Student: The target is the head protein from Archangiaceae.

Target sequence: MTIFKRILEAQERLGEAHEDAQSPEEKESFRLAIDALWFIWTNGQTDEFADYRKDAEADAPARVVAAFSTREEAEAWLSANPKPPNSAYVLIADEYHLVMCSRERGIRALAPHPTLELHLEELMRGGLPPAVAAFDTREEAKTWLASQAEPPGEAVIQIGGEHFLAVYYRNINYRALFPFSGVKGP

Starting minibinder: MKSEEQIKTLKKDLDEAEIGFQMHVSHYKFKLKGNEEKYEKVVEMLKNIYENFTELLIEEFLKED

Backbone model:
């Protein structure tokens, strides 16, 4: 079933629920959900939304809106943005951070978030997938990853005998390498 | 001394931070349905993140004239 048909079916069911709802508050909640689907549709983002859902169903690492080499770069980017993306994820030196903003005071923070660590722990617990390739250096691995016409969202590789999770962030065309050796138990 | 407006804006910022926390809780309650242990661990981590942010909001508020 296509994403177009799934959105149409969801909108039809929400419309029925909206008609059946008894309270103004409940009707508003269904209206809000309908508006969100229409926003996706009218902004031409149905294919991007399908990709998001595919990643979520595969329990892939959360999407990021940007990636930075240093905290200073991330903070500069955040300070320069007139509408900072509150609640979005960014990578700083390949570590997940949550963008947190106050609306009234304009206070902005980048808080480390454990979503990747939790994901890596789960992959190790379930049996690490076999490495799809092995390299001597990070540079070789990055070159090989860049040569892929249709990279998977994530894949396990070996670099110098260590296992890494290679993640492709399609929305920003960024490739990250996350070492499994960096995972600490509870 | 803090003005009435300063107190009102702090309350709005704290309320919005609480909504952000509850949005995460609601999401993981759905996503991790049937995995209570993982859900509780994730919620505890989220509490820490949002508590640190609200502490920052309060610290910045206390610096104002």
């Amino acid at each position: 079933m296509t994403i177009f048909k799934r959105i149409l079916e969801a909108q039809e069911r929400l419309g029925e629920a909206h008609e059946d709802a008894q309270s103004p508050e409940e009707k508003e909640s269904f209206r809000l959900a309908i508006d969100a689907l229409w926003f996706i549709w009218t902004n031409g983002q149905t294919d991007e939304f399908a990709d998001y859902r595919k990643d979520a169903e595969a329990d892939a690492p959360a999407r990021v809106v940007a990636a930075f080499s240093t905290r200073e770069e991330a903070e500069a980017w955040l300070s320069a943005n007139p509408k900072p993306p509150n609640s979005a994820y960014v990578l700083i030196a390949d570590e997940y951070h949550l963008v947190m903003c106050s609306r009234e005071r304009g206070i902005r923070a980048l808080a480390p978030h454990p979503t990747l660590e939790l994901h890596l722990e789960e992959l190790m617990r379930g049996g690490l997938p076999p490495a799809v390739a092995a390299f001597d250096t990070r540079e070789e691995a990055k070159t090989w990853l860049a040569s892929q016409a249709e990279p998977p969202g994530e894949a396990v590789i070996q670099i110098g005998g260590e296992h890494f999770l290679a993640v492709y962030y399609r929305n920003i065309n960024y490739r990250a390498l996350f070492p499994f050796s960096g995972v600490k138990g509870p | 001394m803090k003005s009435e407006e300063q107190i009102k804006t702090l309350k709005k910022d704290l309320d919005e931070a609480e909504i952000g926390f509850q949005m995460h809780v609601s999401h993981y309650k759905f996503k991790l349905k049937g995995n209570e242990e993982k859900y509780e661990k994730v919620v505890e981590m989220l509490k820490n993140i949002y508590e640190n942010f609200t502490e920052l909001l309060i610290e910045e508020f206390l610096k104002e004239d």

Tutor: All structures here are computer models, and every effect on binding is predicted from them rather than measured.

Student: The first round makes Phe53→Tyr and Glu64→Gln in the binder. Phe53, on helix 2, rests on target Met100, Cys101 and Ala109, while Glu64 forms a salt bridge with target Arg105. Is the pair likely to make the binder stickier?

Tutor: No, likely unchanged, so the starting design stays as the template. Tyr53 trades the Cys101 contact for a hydrogen bond to the target's Ser102 backbone, and Gln64 only grazes Arg105. Gains and losses may cancel.

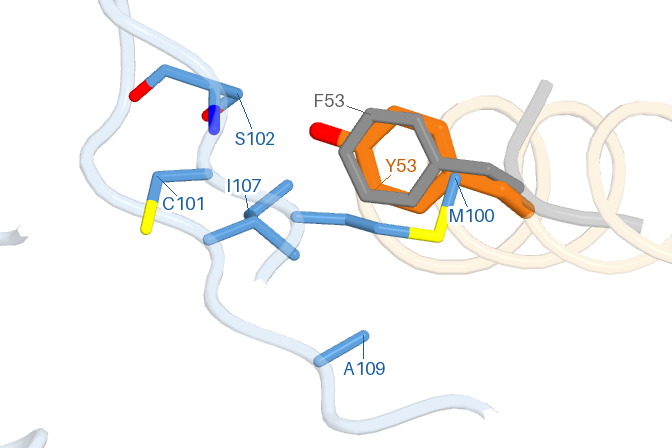
Phe53→Tyr near target Met100, Ser102 and Ala109, with the old side chain gray, the new one orange and target residues blue. Each close-up shows one of several predicted models, with close polar atoms joined by dashes; only those that persist from model to model count as bonds in the text.

Student: At the same positions, does the Phe53→Gln, Glu64→Leu variant lose affinity?

Tutor: Yes, predicted affinity falls sharply, and no reliable binding arrangement emerges. Polar glutamine may be a poor substitute for a ring on that greasy patch, though both replacements could contribute.

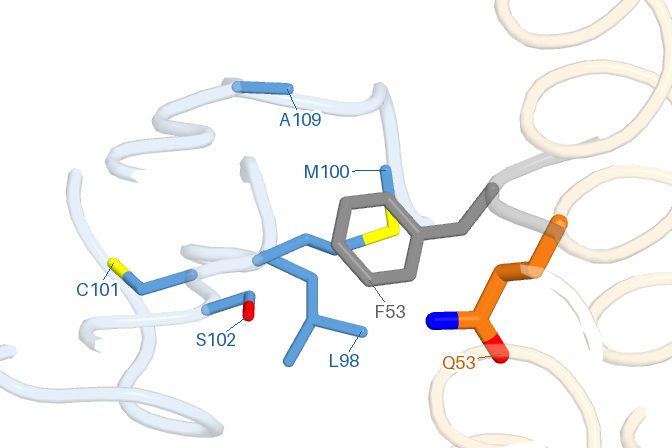
Phe53→Gln near target Met100, Cys101 and Ala109.

Student: Binder Glu16 pairs with target Arg103, while binder His24 and Val42 only brush the target. Good or bad for binding: Glu16→Asn, His24→Gln, Val42→Met and Phe53→Ile?

Tutor: Very bad, in the prediction, with no dependable placement of the binder. Removing both a charge partner and the aromatic ring could explain it, but four replacements share the result.

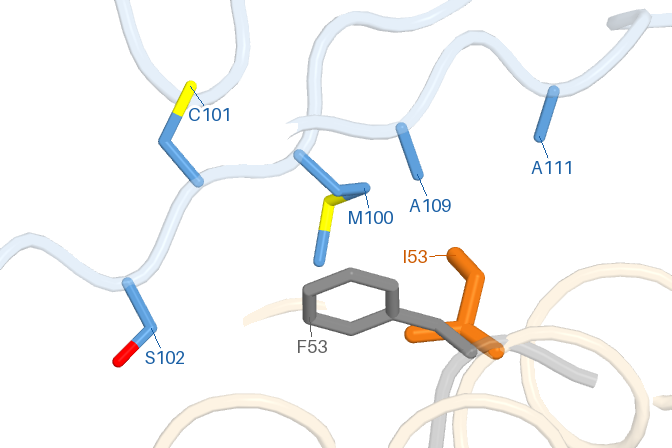
Phe53→Ile near target Met100, Cys101 and Ala109.

Student: Binder Thr9, on helix 1, touches target Glu104 and hydrogen-bonds to Arg105; binder Phe61 leans on that arginine. Should Thr9→Phe with Phe61→Glu be avoided?

Tutor: Yes, predicted binding drops. Glu61 gains a salt bridge to Arg105, but Phe9 touches only Glu104, and binder Asp13 loses its bond to the Arg105 backbone. The new charge pair apparently cannot compensate.

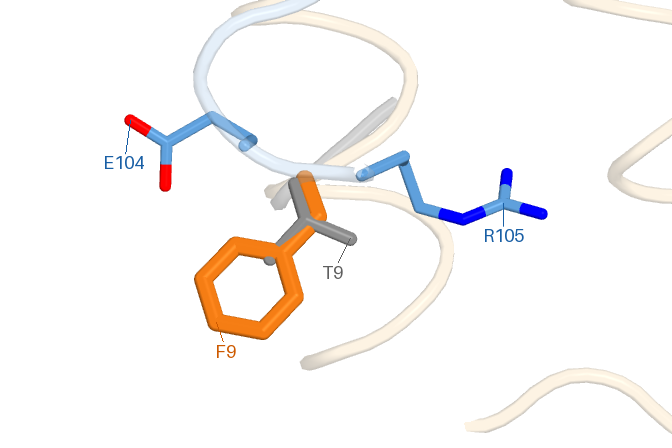
Thr9→Phe beside target Glu104 and Arg105.

Student: Binder Ile49 sits against target Met100 and His113, and binder Leu57 against target Ile107. Are Ile49→Val and Leu57→Lys likely to make it stickier?

Tutor: No, likely far less sticky, and the modelled arrangement becomes uncertain. Shrinking one hydrophobic side chain and charging another probably undermines helix 2's packing.

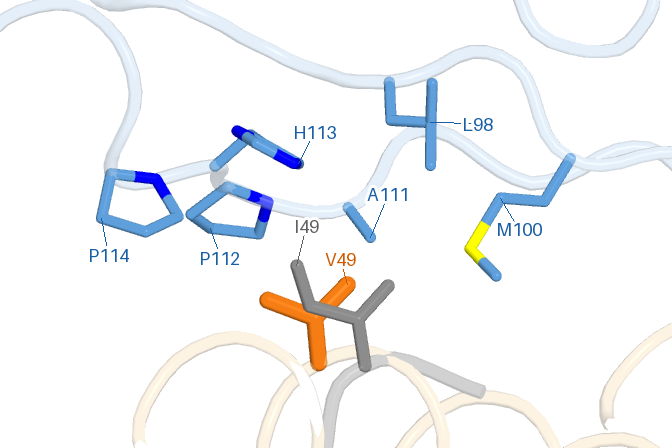
Ile49→Val near target Met100 and His113.

Student: Binder Glu40 has no lasting target contact, and binder Tyr50 touches target Met100. Does the Glu40→Lys, Tyr50→Phe variant lose affinity?

Tutor: No, it gains predicted affinity and becomes the template. Phe50 reaches target Leu98 as well as Met100, so a ring without a hydroxyl may suit this nonpolar spot. Lys40 makes no steady contact, but binder Lys12 gains a salt bridge to target Glu104.

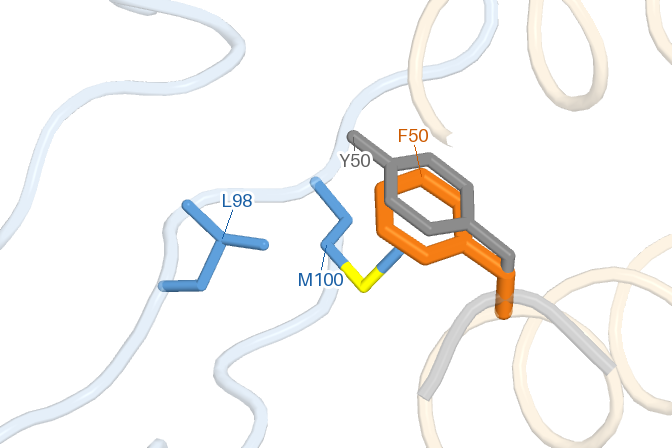
Tyr50→Phe beside target Leu98 and Met100.

Student: In this template, His24 lies against target Leu98, and Met45 against target Pro114. Good or bad for binding: His24→Gln with Met45→Gln?

Tutor: Good, by prediction, and both carry forward. Gln24 hydrogen-bonds to target His113, Gln45 keeps the proline contact, and binder Tyr28 gains a hydrogen bond to target Thr115. These polar links plausibly secure the edge of the hydrophobic patch.

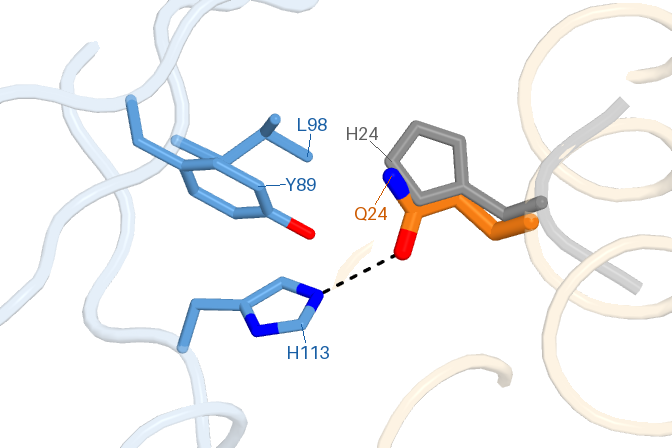
His24→Gln near target Tyr89, Leu98 and His113.

Student: Should Gln24→His with Leu56→Ile be avoided? The first reverts the residue bonded to target His113; the second alters one resting on target Ile107.

Tutor: Yes, modelled binding drops. His24 returns to Leu98 without the hydrogen bond, and Ile56 scarcely reaches Ile107. Either loss could matter.

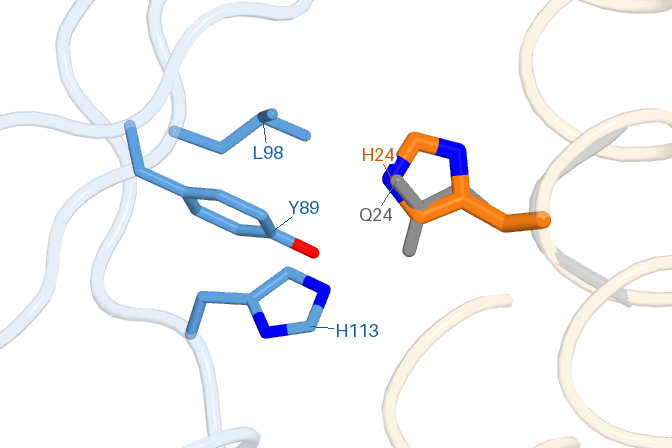
Gln24→His near target Tyr89, Leu98 and His113.

Student: Neither Asp15 nor Glu18 on the binder's first helix consistently meets the target. Are Asp15→Lys and Glu18→Ile likely to add stickiness?

Tutor: No, binding is likely unchanged, and the template stays. The new residues also lack steady contacts, which probably explains the tolerance.

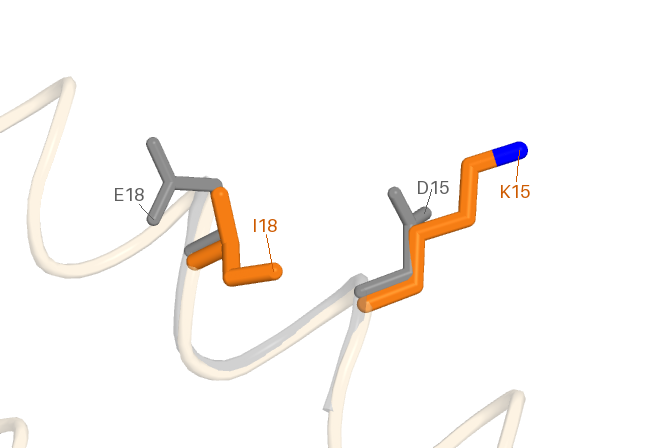
Asp15→Lys and Glu18→Ile, with no target residue close enough to draw.

Student: Binder Leu10 just skims target Arg105, and Leu56 still meets target Ile107. Does the Leu10→Gln, Leu56→Phe variant lose affinity?

Tutor: Yes, affinity is predicted to fall. Phe56 keeps Ile107 and adds target Ala109, while Gln10 remains marginal, so the contacts do not explain the loss.

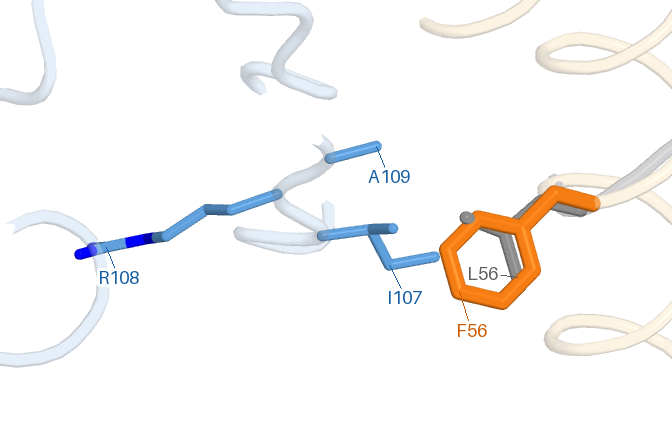
Leu56→Phe near target Ile107, Arg108 and Ala109.

Student: Binder Phe53 still covers target Met100, Cys101 and Ala109, and binder Glu60 touches target Ile107. Good or bad for binding: Phe53→Trp with Glu60→Leu?

Tutor: Bad, according to the model. Trp53 spreads onto target Ser102 and Ile107, and Leu60 keeps its contact, but binder Thr9 loses its bond to Arg105. The larger ring may disturb the fit; touching more residues is no guarantee of improvement.

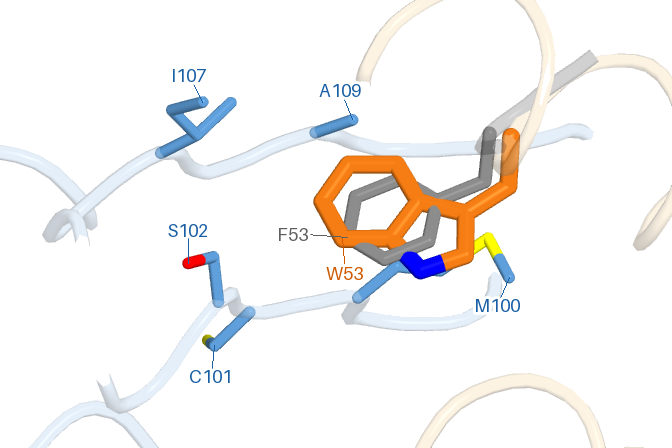
Phe53→Trp near target Met100, Ser102, Ile107 and Ala109.

Student: Should Thr9→Ile, Glu18→Ile, Glu60→Asp and Glu64→Leu together be avoided? Binder Thr9 and Glu64 make polar links to target Arg105, Glu60 touches target Ile107, and Glu18 has no steady partner.

Tutor: No, they boost predicted binding and give the new template. Asp60 takes over the Arg105 salt bridge and still touches Ile107. Ile9 and Leu64 lie against the arginine, although binder Phe61 leaves it and Leu56 leaves Ile107. Ile18 stays uninvolved. Arginine has a hydrocarbon stem and a charged tip, so this combination may satisfy both.

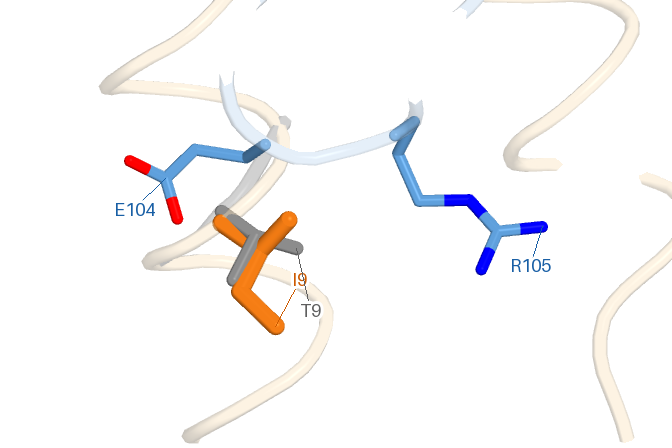
Thr9→Ile beside target Glu104 and Arg105.

Student: Next come Ile9→Tyr, Tyr28→Ser, Lys31→Ile and Phe50→Trp. On the target, Ile9 touches Glu104 and Arg105; Tyr28 meets His113, Thr115 and Leu118; Lys31 pairs with Asp59; and Phe50 covers Leu98 and Met100. Is this likely to be stickier?

Tutor: No, likely much less sticky. Trp50 retains its partners, but Tyr9 loses Arg105, Ser28 and Ile31 disengage, and binder Gln24 loses its bonds to target Tyr89 and His113. The damage probably accumulates along helix 1.

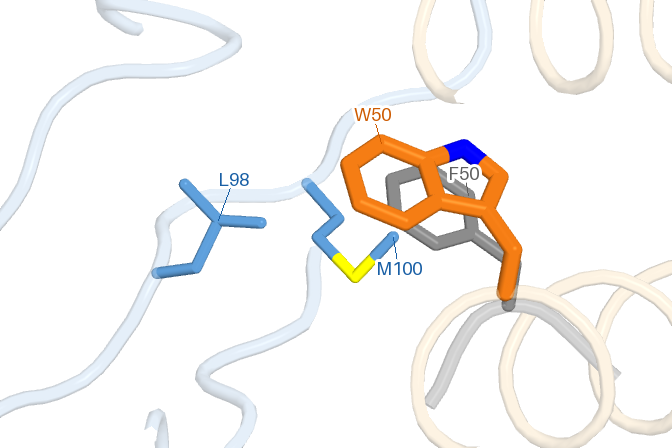
Phe50→Trp beside target Leu98 and Met100.

Student: Binder Lys38 touches target Leu118 and bridges to Glu121 and Glu122, while binder Leu46 rests on target His113. Does the Lys38→Glu, Leu46→Ile variant lose affinity?

Tutor: Yes, computed affinity is lost. Glu38 keeps Leu118 but gives up both salt bridges and faces Glu121 with a like charge, which probably repels it. Ile46 also nearly loses His113.

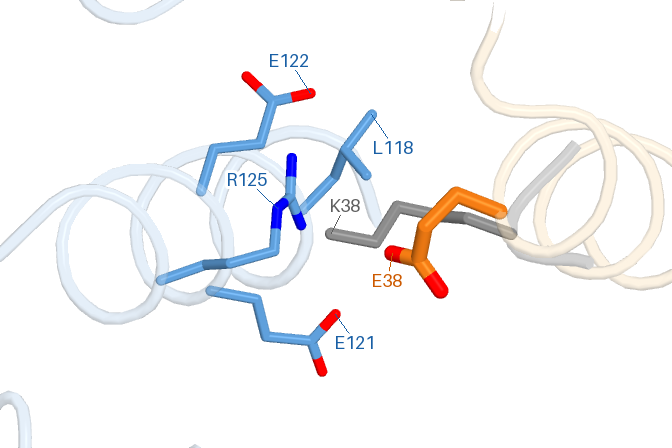
Lys38→Glu near target Leu118, Glu121, Glu122 and Arg125.

Student: Binder Asp13 hydrogen-bonds to the backbone of target Arg103, Glu104 and Arg105, and Lys31 pairs with target Asp59. Good or bad for binding: Asp13→Lys with Lys31→Arg?

Tutor: Very bad, as modelled. Lys13 touches only target Ser102, Arg31 misses Asp59, and binder Glu16 loses its Arg103 salt bridge. A carboxylate can accept hydrogen bonds from backbone NH groups and a lysine side chain cannot, which likely loosens the hold on this loop.

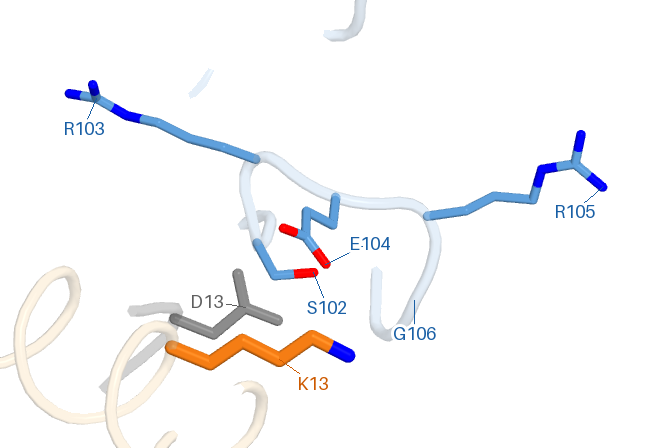
Asp13→Lys beside the target stretch from Ser102 to Gly106.

Student: Should Leu32→Glu, Leu46→Ile, Ile49→Gln and Leu57→Met together be avoided? Leu32 has no steady target contact; Leu46 meets target His113, Ile49 meets Met100 and His113, and Leu57 meets Ile107.

Tutor: Yes, expected binding drops. Ile46 and Met57 keep their partners and Glu32 stays unengaged, but Gln49 shifts to target Ala111 and Pro112. Losing hydrophobic cover on Met100 is a plausible cause.

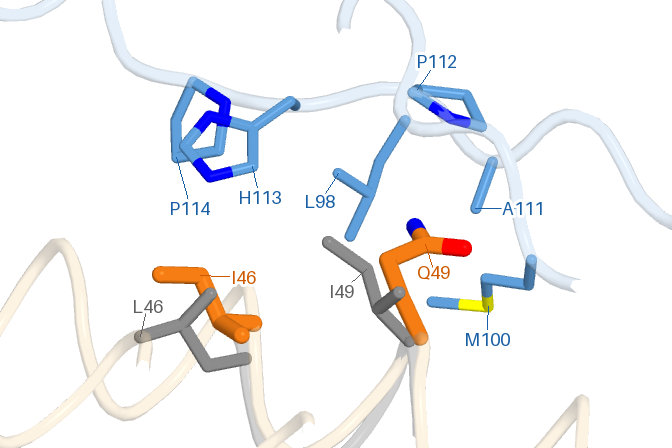
Ile49→Gln and Leu46→Ile near target Met100, Ala111, Pro112 and His113.

Student: Binder Met1 has no stable target partner, and Glu16 both leans on and pairs with target Arg103. Are Met1→Gly and Glu16→Asp likely to make it stickier?

Tutor: No, likely unchanged, so neither is kept. Gly1 stays uninvolved, and Asp16 loses the packing but preserves the salt bridge, suggesting that charge matters more than length here.

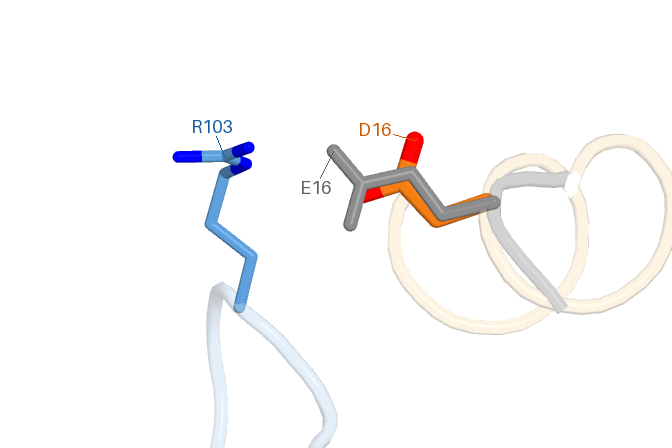
Glu16→Asp beside target Arg103.

Student: Does the Ile9→Tyr, Tyr28→Lys, Ile49→Lys, Leu57→Asn variant lose affinity? These binder positions cover, in order, target Glu104 and Arg105, His113 and Leu118, Met100 and His113, and Ile107.

Tutor: Yes, predicted affinity plunges, and no trustworthy complex emerges. Placing charged or polar groups at several packing sites probably dismantles the interface.

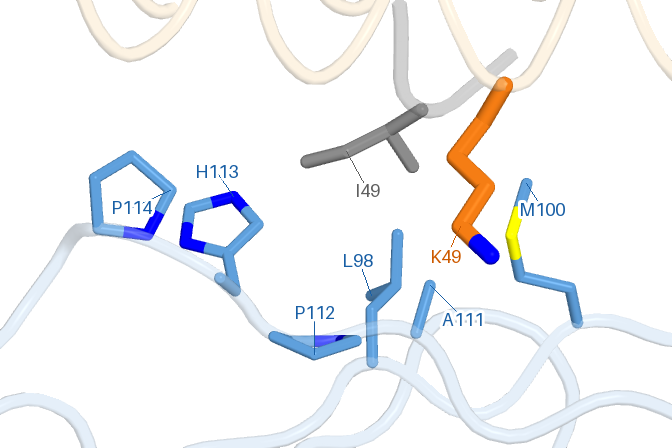
Ile49→Lys near target Met100 and His113, with the variant laid onto the earlier design's pose.

Student: Which design is best overall?

Tutor: The template carrying Thr9→Ile, Glu18→Ile, His24→Gln, Glu40→Lys, Met45→Gln, Tyr50→Phe, Glu60→Asp and Glu64→Leu. It is predicted to bind far better than the starting design, with a confidently modelled interface.

Final sequence: MKSEEQIKILKKDLDEAIIGFQMQVSHYKFKLKGNEEKYKKVVEQLKNIFENFTELLIEDFLKLD

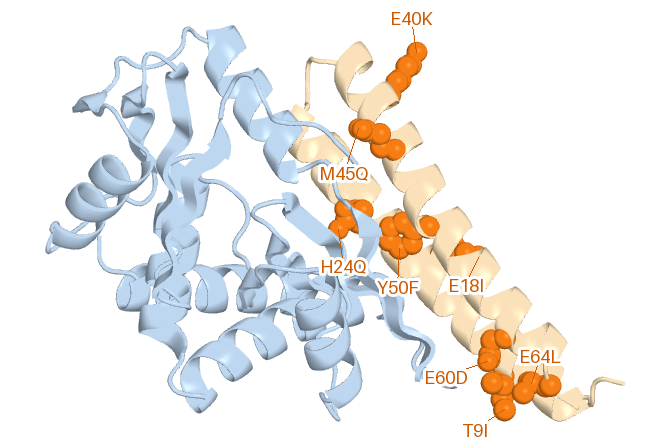
The final complex, with the target pale blue, the binder pale orange and side chains that differ from the start as orange spheres.

Student: What does this target want from a binder?

Tutor: Replacements always came in groups, so individual roles are inferred. The predictions favor a hydrophobic helix face, binder Leu46, Ile49, Phe50, Phe53 and Leu57, over target Leu98, Met100, Ile107, Ala109 and His113. Position 53 seems to suit a phenylalanine-sized ring, with tyrosine tolerated.

At the target's Arg103 to Arg105 loop, they favor binder Asp13 for the backbone, an acid at 16 for Arg103, and Asp60 with nonpolar Ile9 and Leu64 around Arg105. Elsewhere, binder Gln24 and Tyr28 supply hydrogen bonds to target Tyr89, His113 and Thr115, while binder Lys31 and Lys38 meet target Asp59, Glu121 and Glu122.

They argue against reversing the charge at binder positions 13 or 38, making 49, 53 or 57 strongly polar, replacing Tyr28 with serine or lysine, and putting aromatic rings at 9 or tryptophan at 53.